# Shaping a nanobody against HigA

The target is a HigA family antidote protein, the antitoxin of a bacterial toxin–antitoxin module.

Its sequence, possibly a single domain, is: MLQHAAHPGEVLKDELEELGITPTELARQIDVPANRMSQIIQGKRSITGDTALRLGHWFKTDPQFWMNLQAQFDLVAAQETAGETIQALPTRPTEQGASTQPR

The starting nanobody is: EVQLLESGGGEVQPGGSLRLSCAASGFSFELYAMSWYRQAPGKQREWVSTIKLLGRTYYAESVKGRFTISRDNAKNTLYLQMSSLRAEDTAVYYCAKASTYGSRDYTNPAEYDYWGQGTLVTVKP

The site spans target helices bearing hydrophobic Val11, Phe59, Phe65, Trp66 and Leu69 and acidic Glu10, Asp14, Glu15 and Glu18, plus a loop containing Gln3, His4 and Ala6. Numbering runs sequentially along each chain, without an antibody scheme, and every replacement is in the binder. All structures and outcomes here are computed predictions, not laboratory measurements.

## The hydrophobic patch and the target's N-terminal loop

Binder Leu54, in CDR2, rests against target Glu15, Phe59, Phe65 and Trp66. What does L54F do?

The variant ranks worse, so the starting design remains the current lead. Phenylalanine keeps those neighbours and adds target Val11, but its rigid ring may fit less comfortably than leucine.

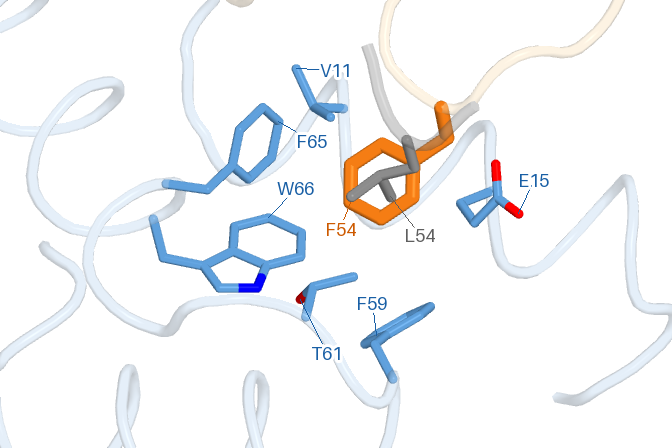
L54F beside target Val11, Glu15, Phe59, Phe65 and Trp66, with the old side chain gray, the new one orange and target residues blue. The close-ups each come from a single predicted structure, whose polar contacts are dashed; only those that persist from model to model count as bonds in the text.

In CDR3, binder Thr100 touches target His4. How does T100K fare?

The ranking is about the same, and the replacement is dropped. Lysine also touches His4, and its charge finds no evident partner.

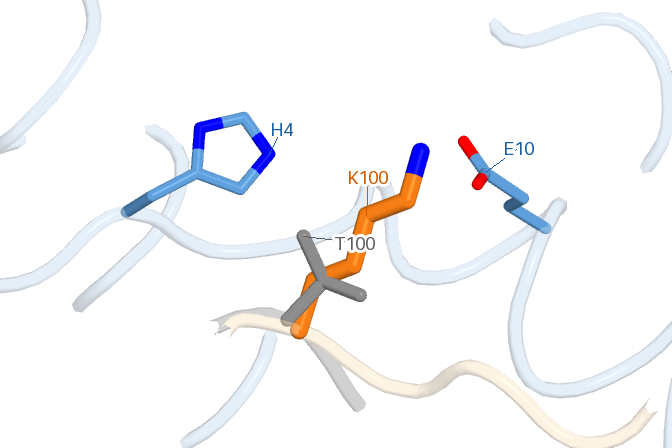
T100K with target His4 and Glu10.

Next door, binder Ser99 only grazes target His4. What follows from S99K?

Predicted affinity rises, and this becomes the current lead. Lys99 still only grazes His4, while binder Lys97 gains a hydrogen bond to target Gln3. A small loop adjustment or general attraction to the acidic site could be responsible.

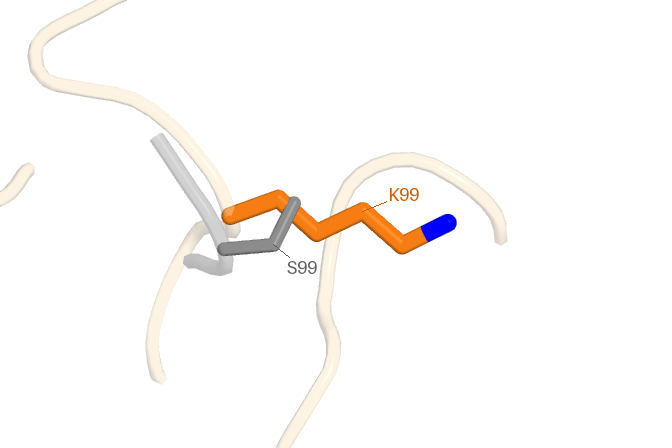
S99K, with no target residue close enough to draw.

Binder Leu53, in CDR2, lies against target Val11 and Phe65. Does the isomer swap L53I matter?

It ranks worse and is discarded. Isoleucine adds target Leu69, but at target Asp14 a salt bridge from binder Lys52 gives way to a hydrogen bond from binder Tyr101. Branching nearer the backbone may suit this loop poorly.

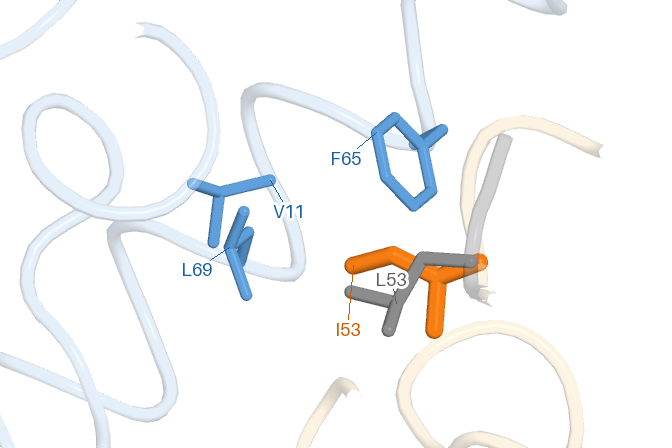
L53I with target Val11, Phe65 and Leu69.

## CDR2 and its neighbouring loops

Binder Tyr58, in CDR2, touches and hydrogen-bonds to target Glu18, while binder Phe29 (CDR1), Thr57 (CDR2) and now Thr100 lack steady target contacts. What happens with F29L, T57K, Y58K and T100K together?

The variant ranks better, and all four carry forward. Lys58 forms a salt bridge with Glu18, while the other three remain unengaged. Binder Val2 and Tyr32 gain contacts with the target's N-terminal loop, and binder Ser28 loses its hydrogen bond to target Gln72. Charge pairing is a plausible benefit, but no single replacement can take the credit.

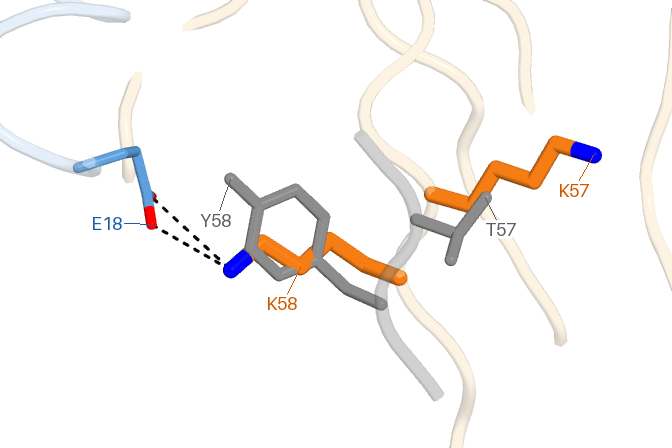
Y58K and T57K with target Glu18.

Binder Leu53 now meets target Val11, Phe65 and Leu69, and binder Leu54 meets target Val11, Glu15, Phe59, Phe65 and Trp66. How do L53I and L54F perform together?

Predicted affinity falls sharply, and both leucines stay. Ile53 loses Leu69, Phe54 keeps its neighbours, and binder Arg104 gains a salt bridge to target Asp14. Each replacement is unfavorable alone, so their problems of shape probably compound.

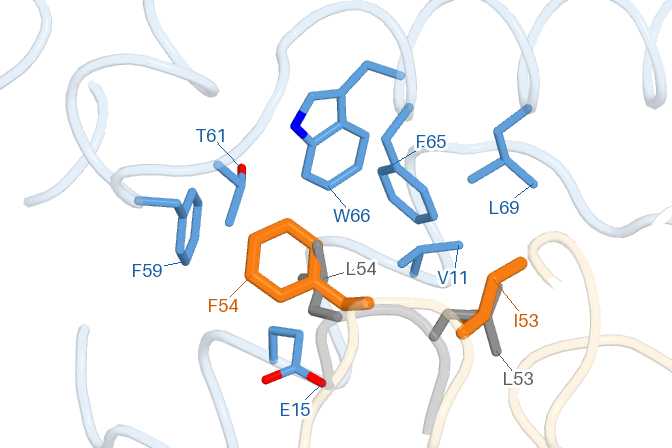
L53I and L54F with target Val11, Phe59, Phe65, Trp66 and Leu69.

Binder Asp105, in CDR3, has no steady target contact. What if D105R accompanies L53I on the hydrophobic patch?

This pair ranks worse and is set aside. Ile53 again loses target Leu69, Arg105 finds no partner, and binder Arg56 gains contact with target Leu19. L53I alone could account for the decline.

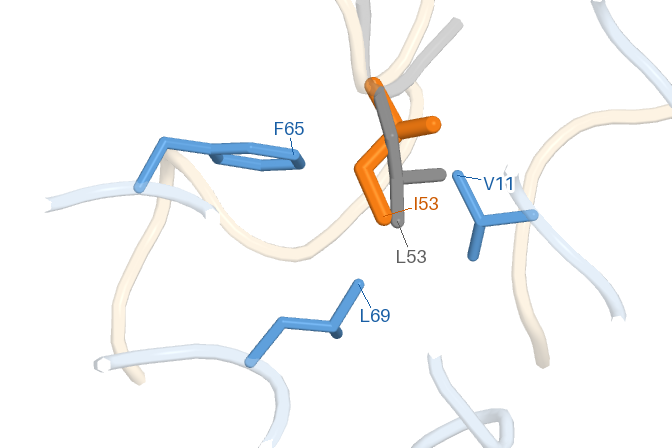
L53I beside target Val11, Phe65 and Leu69.

In CDR1, binder Leu31 nestles among target Phe65, Asn68, Leu69 and Gln72, while binder Lys100 in CDR3 is unengaged. What comes of L31S with K100L?

The variant ranks far worse, and the current lead stands. The nanobody can no longer be placed reliably on the target. Small, polar serine probably leaves hydrophobic surface uncovered, though the two effects are not separated.

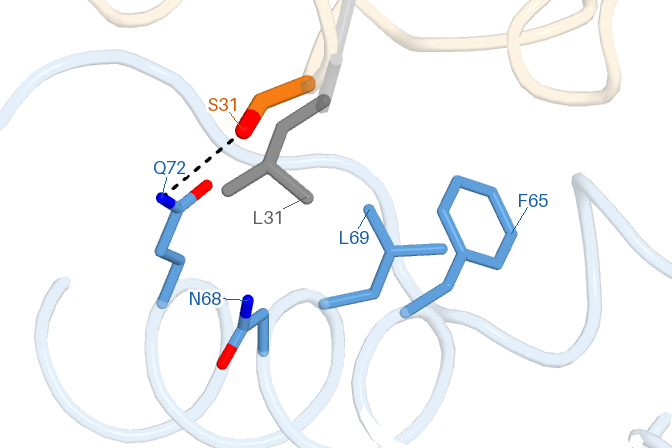
L31S with target Phe65, Asn68, Leu69 and Gln72.

Binder Leu54 sits against the target's aromatic cluster, and binder Arg56 forms a salt bridge with target Glu15 and touches Glu18. How do L54R and R56H fare?

Predicted affinity drops steeply, with no dependable binding arrangement, and neither is kept. Arginine would bring charge into a largely hydrophobic spot, and mostly neutral histidine would weaken the salt bridge. Either or both could be responsible.

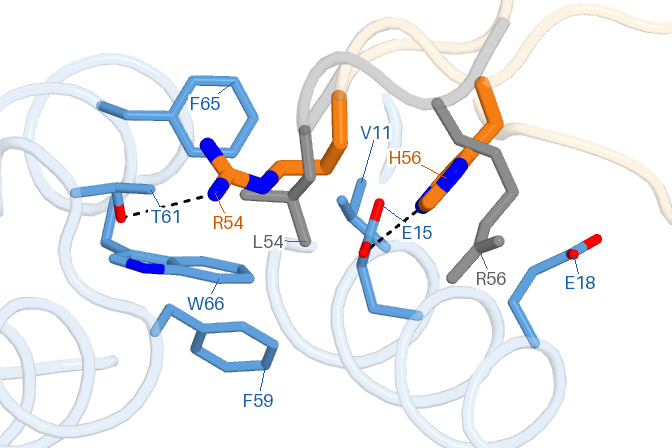
L54R and R56H with target Glu15, Glu18, Phe59, Phe65 and Trp66.

## Around target His4

Binder Lys58 pairs with target Glu18. Binder Lys99 and Gly102 skim target His4 and Asp14 respectively, and binder Lys100 has no partner. What do K58Y, K99S, K100T and G102L do together?

The ranking holds about level, so the current lead stays. Tyr58 hydrogen-bonds to Glu18, Thr100 touches His4, and Ser99 and Leu102 remain marginal. Gains and losses may cancel, but these lysines do not appear indispensable.

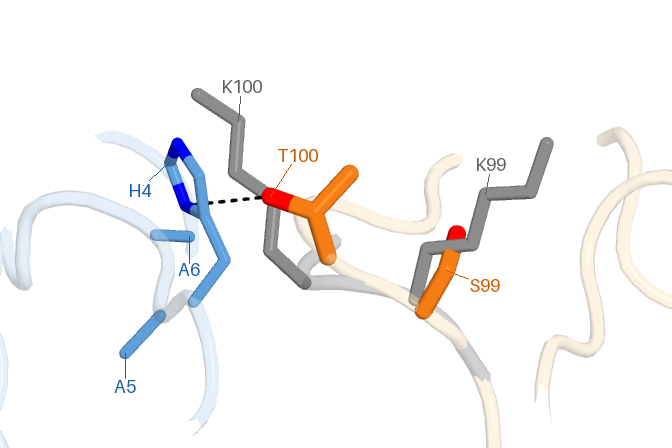
K100T and K99S with target His4, Ala5 and Ala6.

Neither Lys100 nor Asp105 of the binder steadily touches the target. What is the effect of K100T with D105R?

Predicted affinity rises, and both enter the current lead. Thr100 regains contact with target His4, while Arg105 stays unengaged. The restored contact may help, as may reversing a negative charge in a binder facing an acidic site.

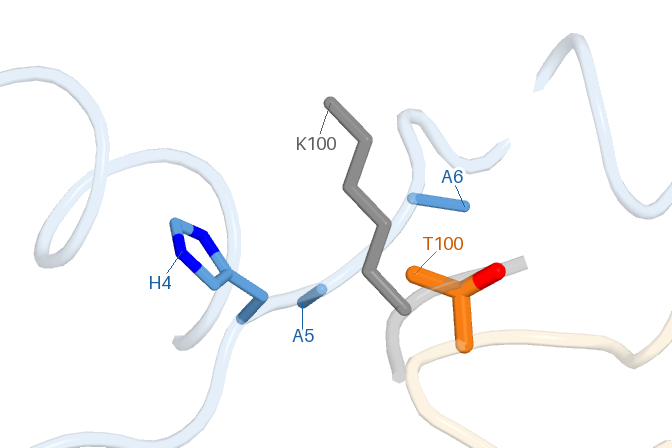
K100T with target His4, Ala5 and Ala6.

Binder Tyr32, in CDR1, lies against target Gln3 and His4, hydrogen-bonding to their backbone and to target Gln72. How does Y32A compare?

It ranks about the same and is not adopted. Alanine loses those contacts, and binder Glu30 and Lys97 lose hydrogen bonds too. However, binder Val2 and Phe27 reach target Leu2, and the backbone of binder Leu31 hydrogen-bonds to Gln72. This edge seems able to rearrange and compensate.

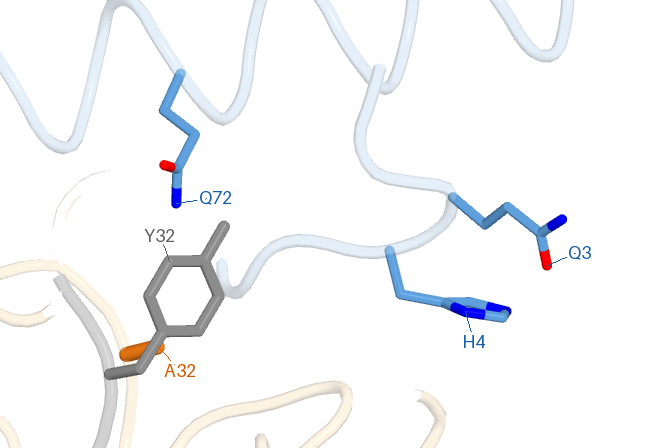
Y32A with target Gln3, His4 and Gln72.

## The helical face and CDR3

Binder Leu53 touches target Val11, Phe65 and Leu69, whereas binder Ala98, in CDR3, has no steady partner. Where does L53I with A98I rank?

It ranks far worse and is dropped. Ile53 keeps the same neighbours, Ile98 gains none, and binder Tyr101 loses contact with target Glu10. Extra bulk might shift CDR3, but L53I may suffice to explain the loss.

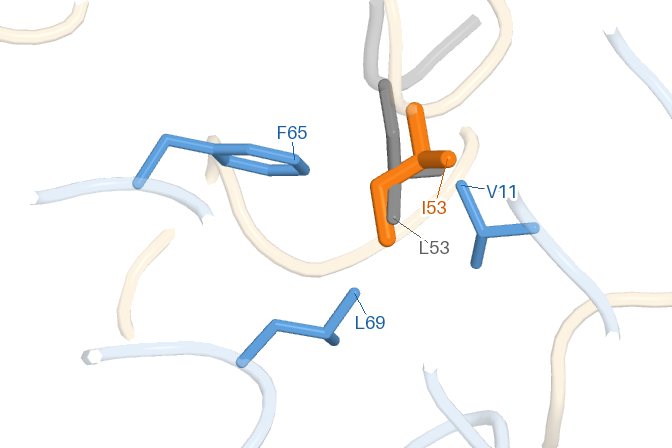
L53I near target Val11, Phe65 and Leu69.

Binder Tyr101 stretches across target Ala6, Glu10, Val11 and Asp14, and binder Tyr114, also in CDR3, brushes target Gln3. Binder Leu31 covers the hydrophobic patch, and binder Lys58 pairs with target Glu18. What follows from L31H, K58Y, Y101D and Y114S?

Predicted affinity falls a long way, no trustworthy placement emerges, and none is retained. Asp101 would face acidic neighbours and His31 would add polarity to the patch, but the blame cannot be divided here.

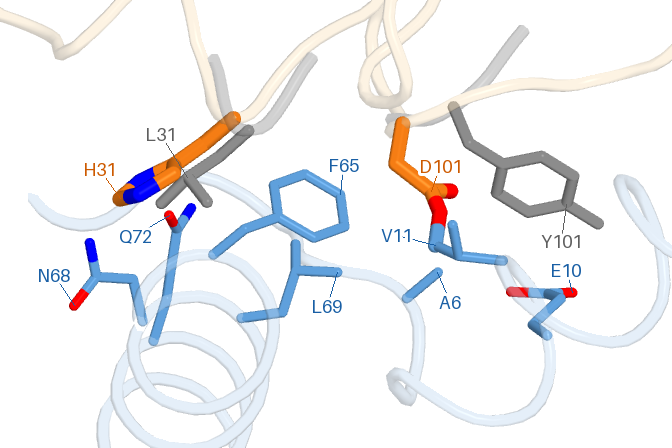
L31H and Y101D with target Ala6, Glu10, Val11, Phe65 and Leu69.

With binder Leu53 still against target Val11, Phe65 and Leu69, what does L53I alone do to the current lead?

The variant ranks far worse, so leucine stays. Isoleucine has the same partners, and contacts therefore do not explain the result. Every variant containing it loses ground, suggesting that shape matters here beyond hydrophobicity.

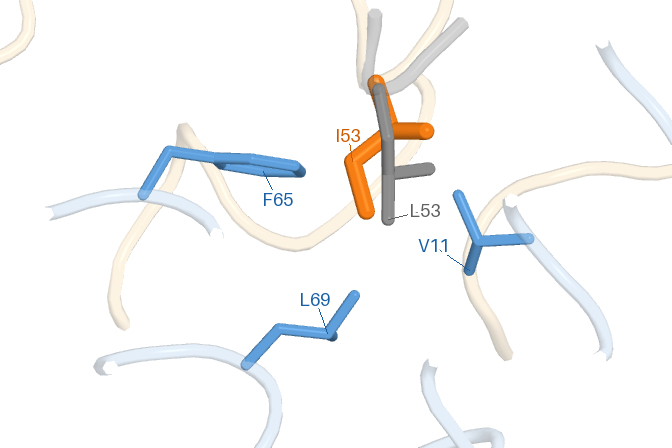
L53I facing target Val11, Phe65 and Leu69.

Binder Gly102 now makes no steady target contact. Does G102T change anything?

Predicted affinity is essentially unchanged, and glycine stays. Threonine is also unengaged, although binder Tyr101 gains a hydrogen bond to target Glu10. The loop apparently has room for a side chain here.

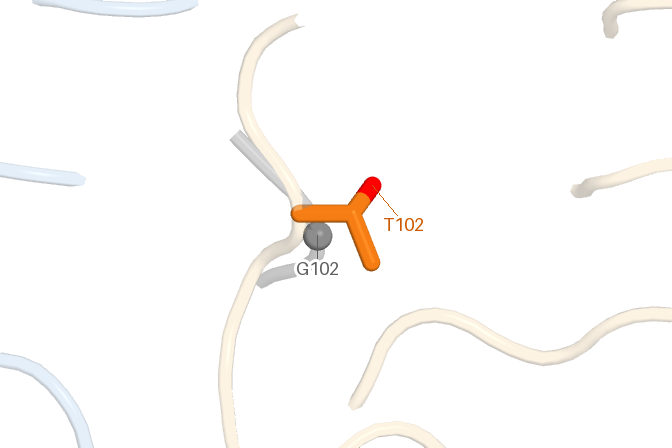
G102T, with no target residue near enough to show.

Binder Leu31 contacts target Phe65, Asn68, Leu69 and Gln72. How does L31H fare by itself?

It ranks far worse and is rejected, leaving the complex too uncertain to read contacts from. A polar, flat ring is probably a poor substitute for leucine on this surface, consistent with the earlier variant containing serine.

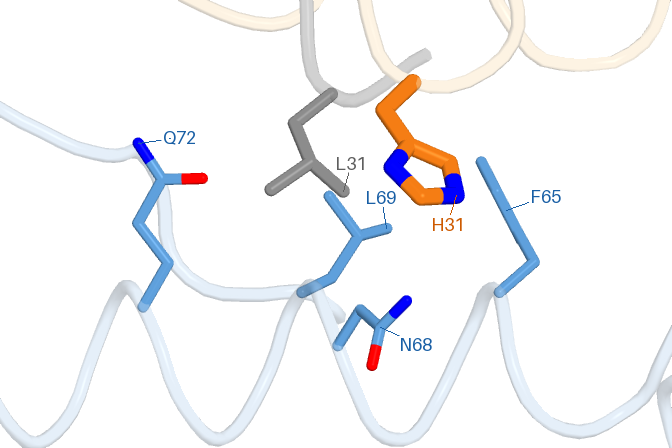
L31H with target Phe65, Asn68, Leu69 and Gln72.

Binder Tyr101 spans target Ala6, Glu10, Val11 and Asp14. What does Y101V do?

Predicted affinity falls, and tyrosine is retained. Valine touches only Ala6 and Val11, so it is probably too short to cover the helix as the aromatic ring does.

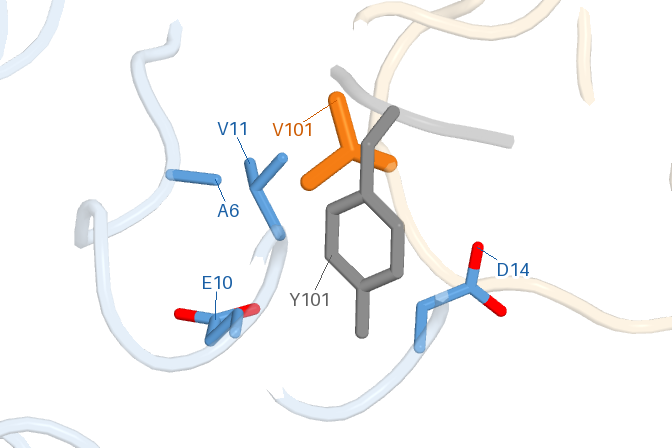
Y101V with target Ala6, Glu10, Val11 and Asp14.

Binder Tyr114 has only a glancing contact with target Gln3. Where does Y114L rank?

It comes out about level and is not carried forward. Leucine has no steady target contact. Binder Tyr32 and Lys99 gain packing, while binder Glu30 and Tyr32 lose hydrogen bonds and Val2 loses its contact with target Gln3. These shifts may offset one another.

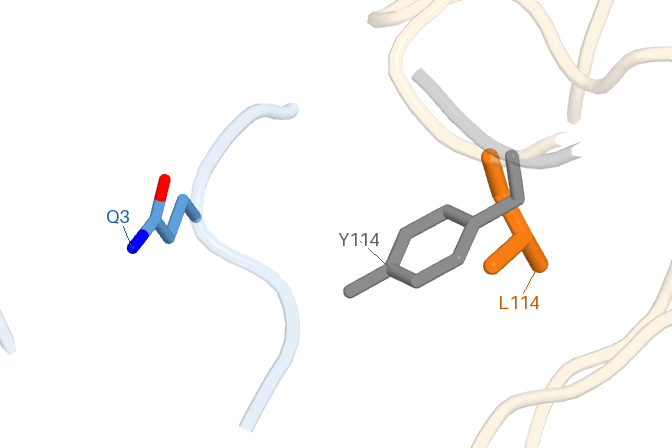
Y114L with target Gln3.

## The whole interface

The best design is the variant produced by K100T with D105R, and it ranks far better than the start, with a confidently predicted interface. It carries F29L, T57K, Y58K, S99K and D105R, with position 100 back at threonine.

Its sequence is: EVQLLESGGGEVQPGGSLRLSCAASGFSLELYAMSWYRQAPGKQREWVSTIKLLGRKKYAESVKGRFTISRDNAKNTLYLQMSSLRAEDTAVYYCAKAKTYGSRRYTNPAEYDYWGQGTLVTVKP

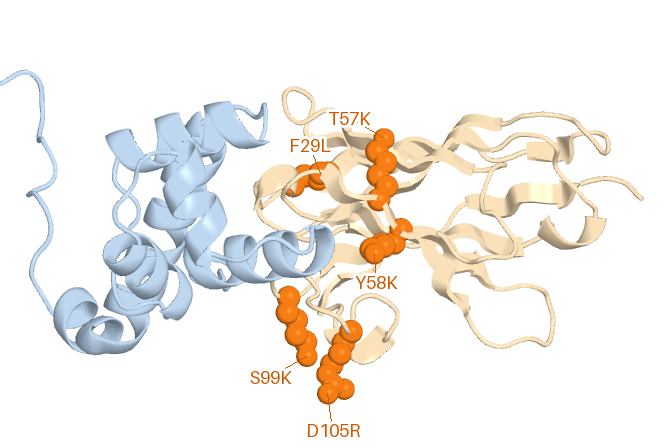
The final complex, with the target pale blue, the binder pale orange and side chains that differ from the start as orange spheres.

The predictions favor leucine at binder positions 31, 53 and 54, all surrounding target Phe65, and tyrosine's long reach at 101. Beside this core they favor positive charge, with binder Lys52, Arg56 and Lys58 facing target Asp14, Glu15 and Glu18, although no variant isolates those salt bridges. Binder positions 32, 100, 102 and 114 tolerate the single replacements tried.

They argue against polar residues at 31, isoleucine at 53, phenylalanine at 54 and valine at 101. Less directly, they disfavor charge at 54, an acid at 101 and losing binder Arg56. The best-supported approach is to preserve the shape of the hydrophobic core and add positive charge around its edges.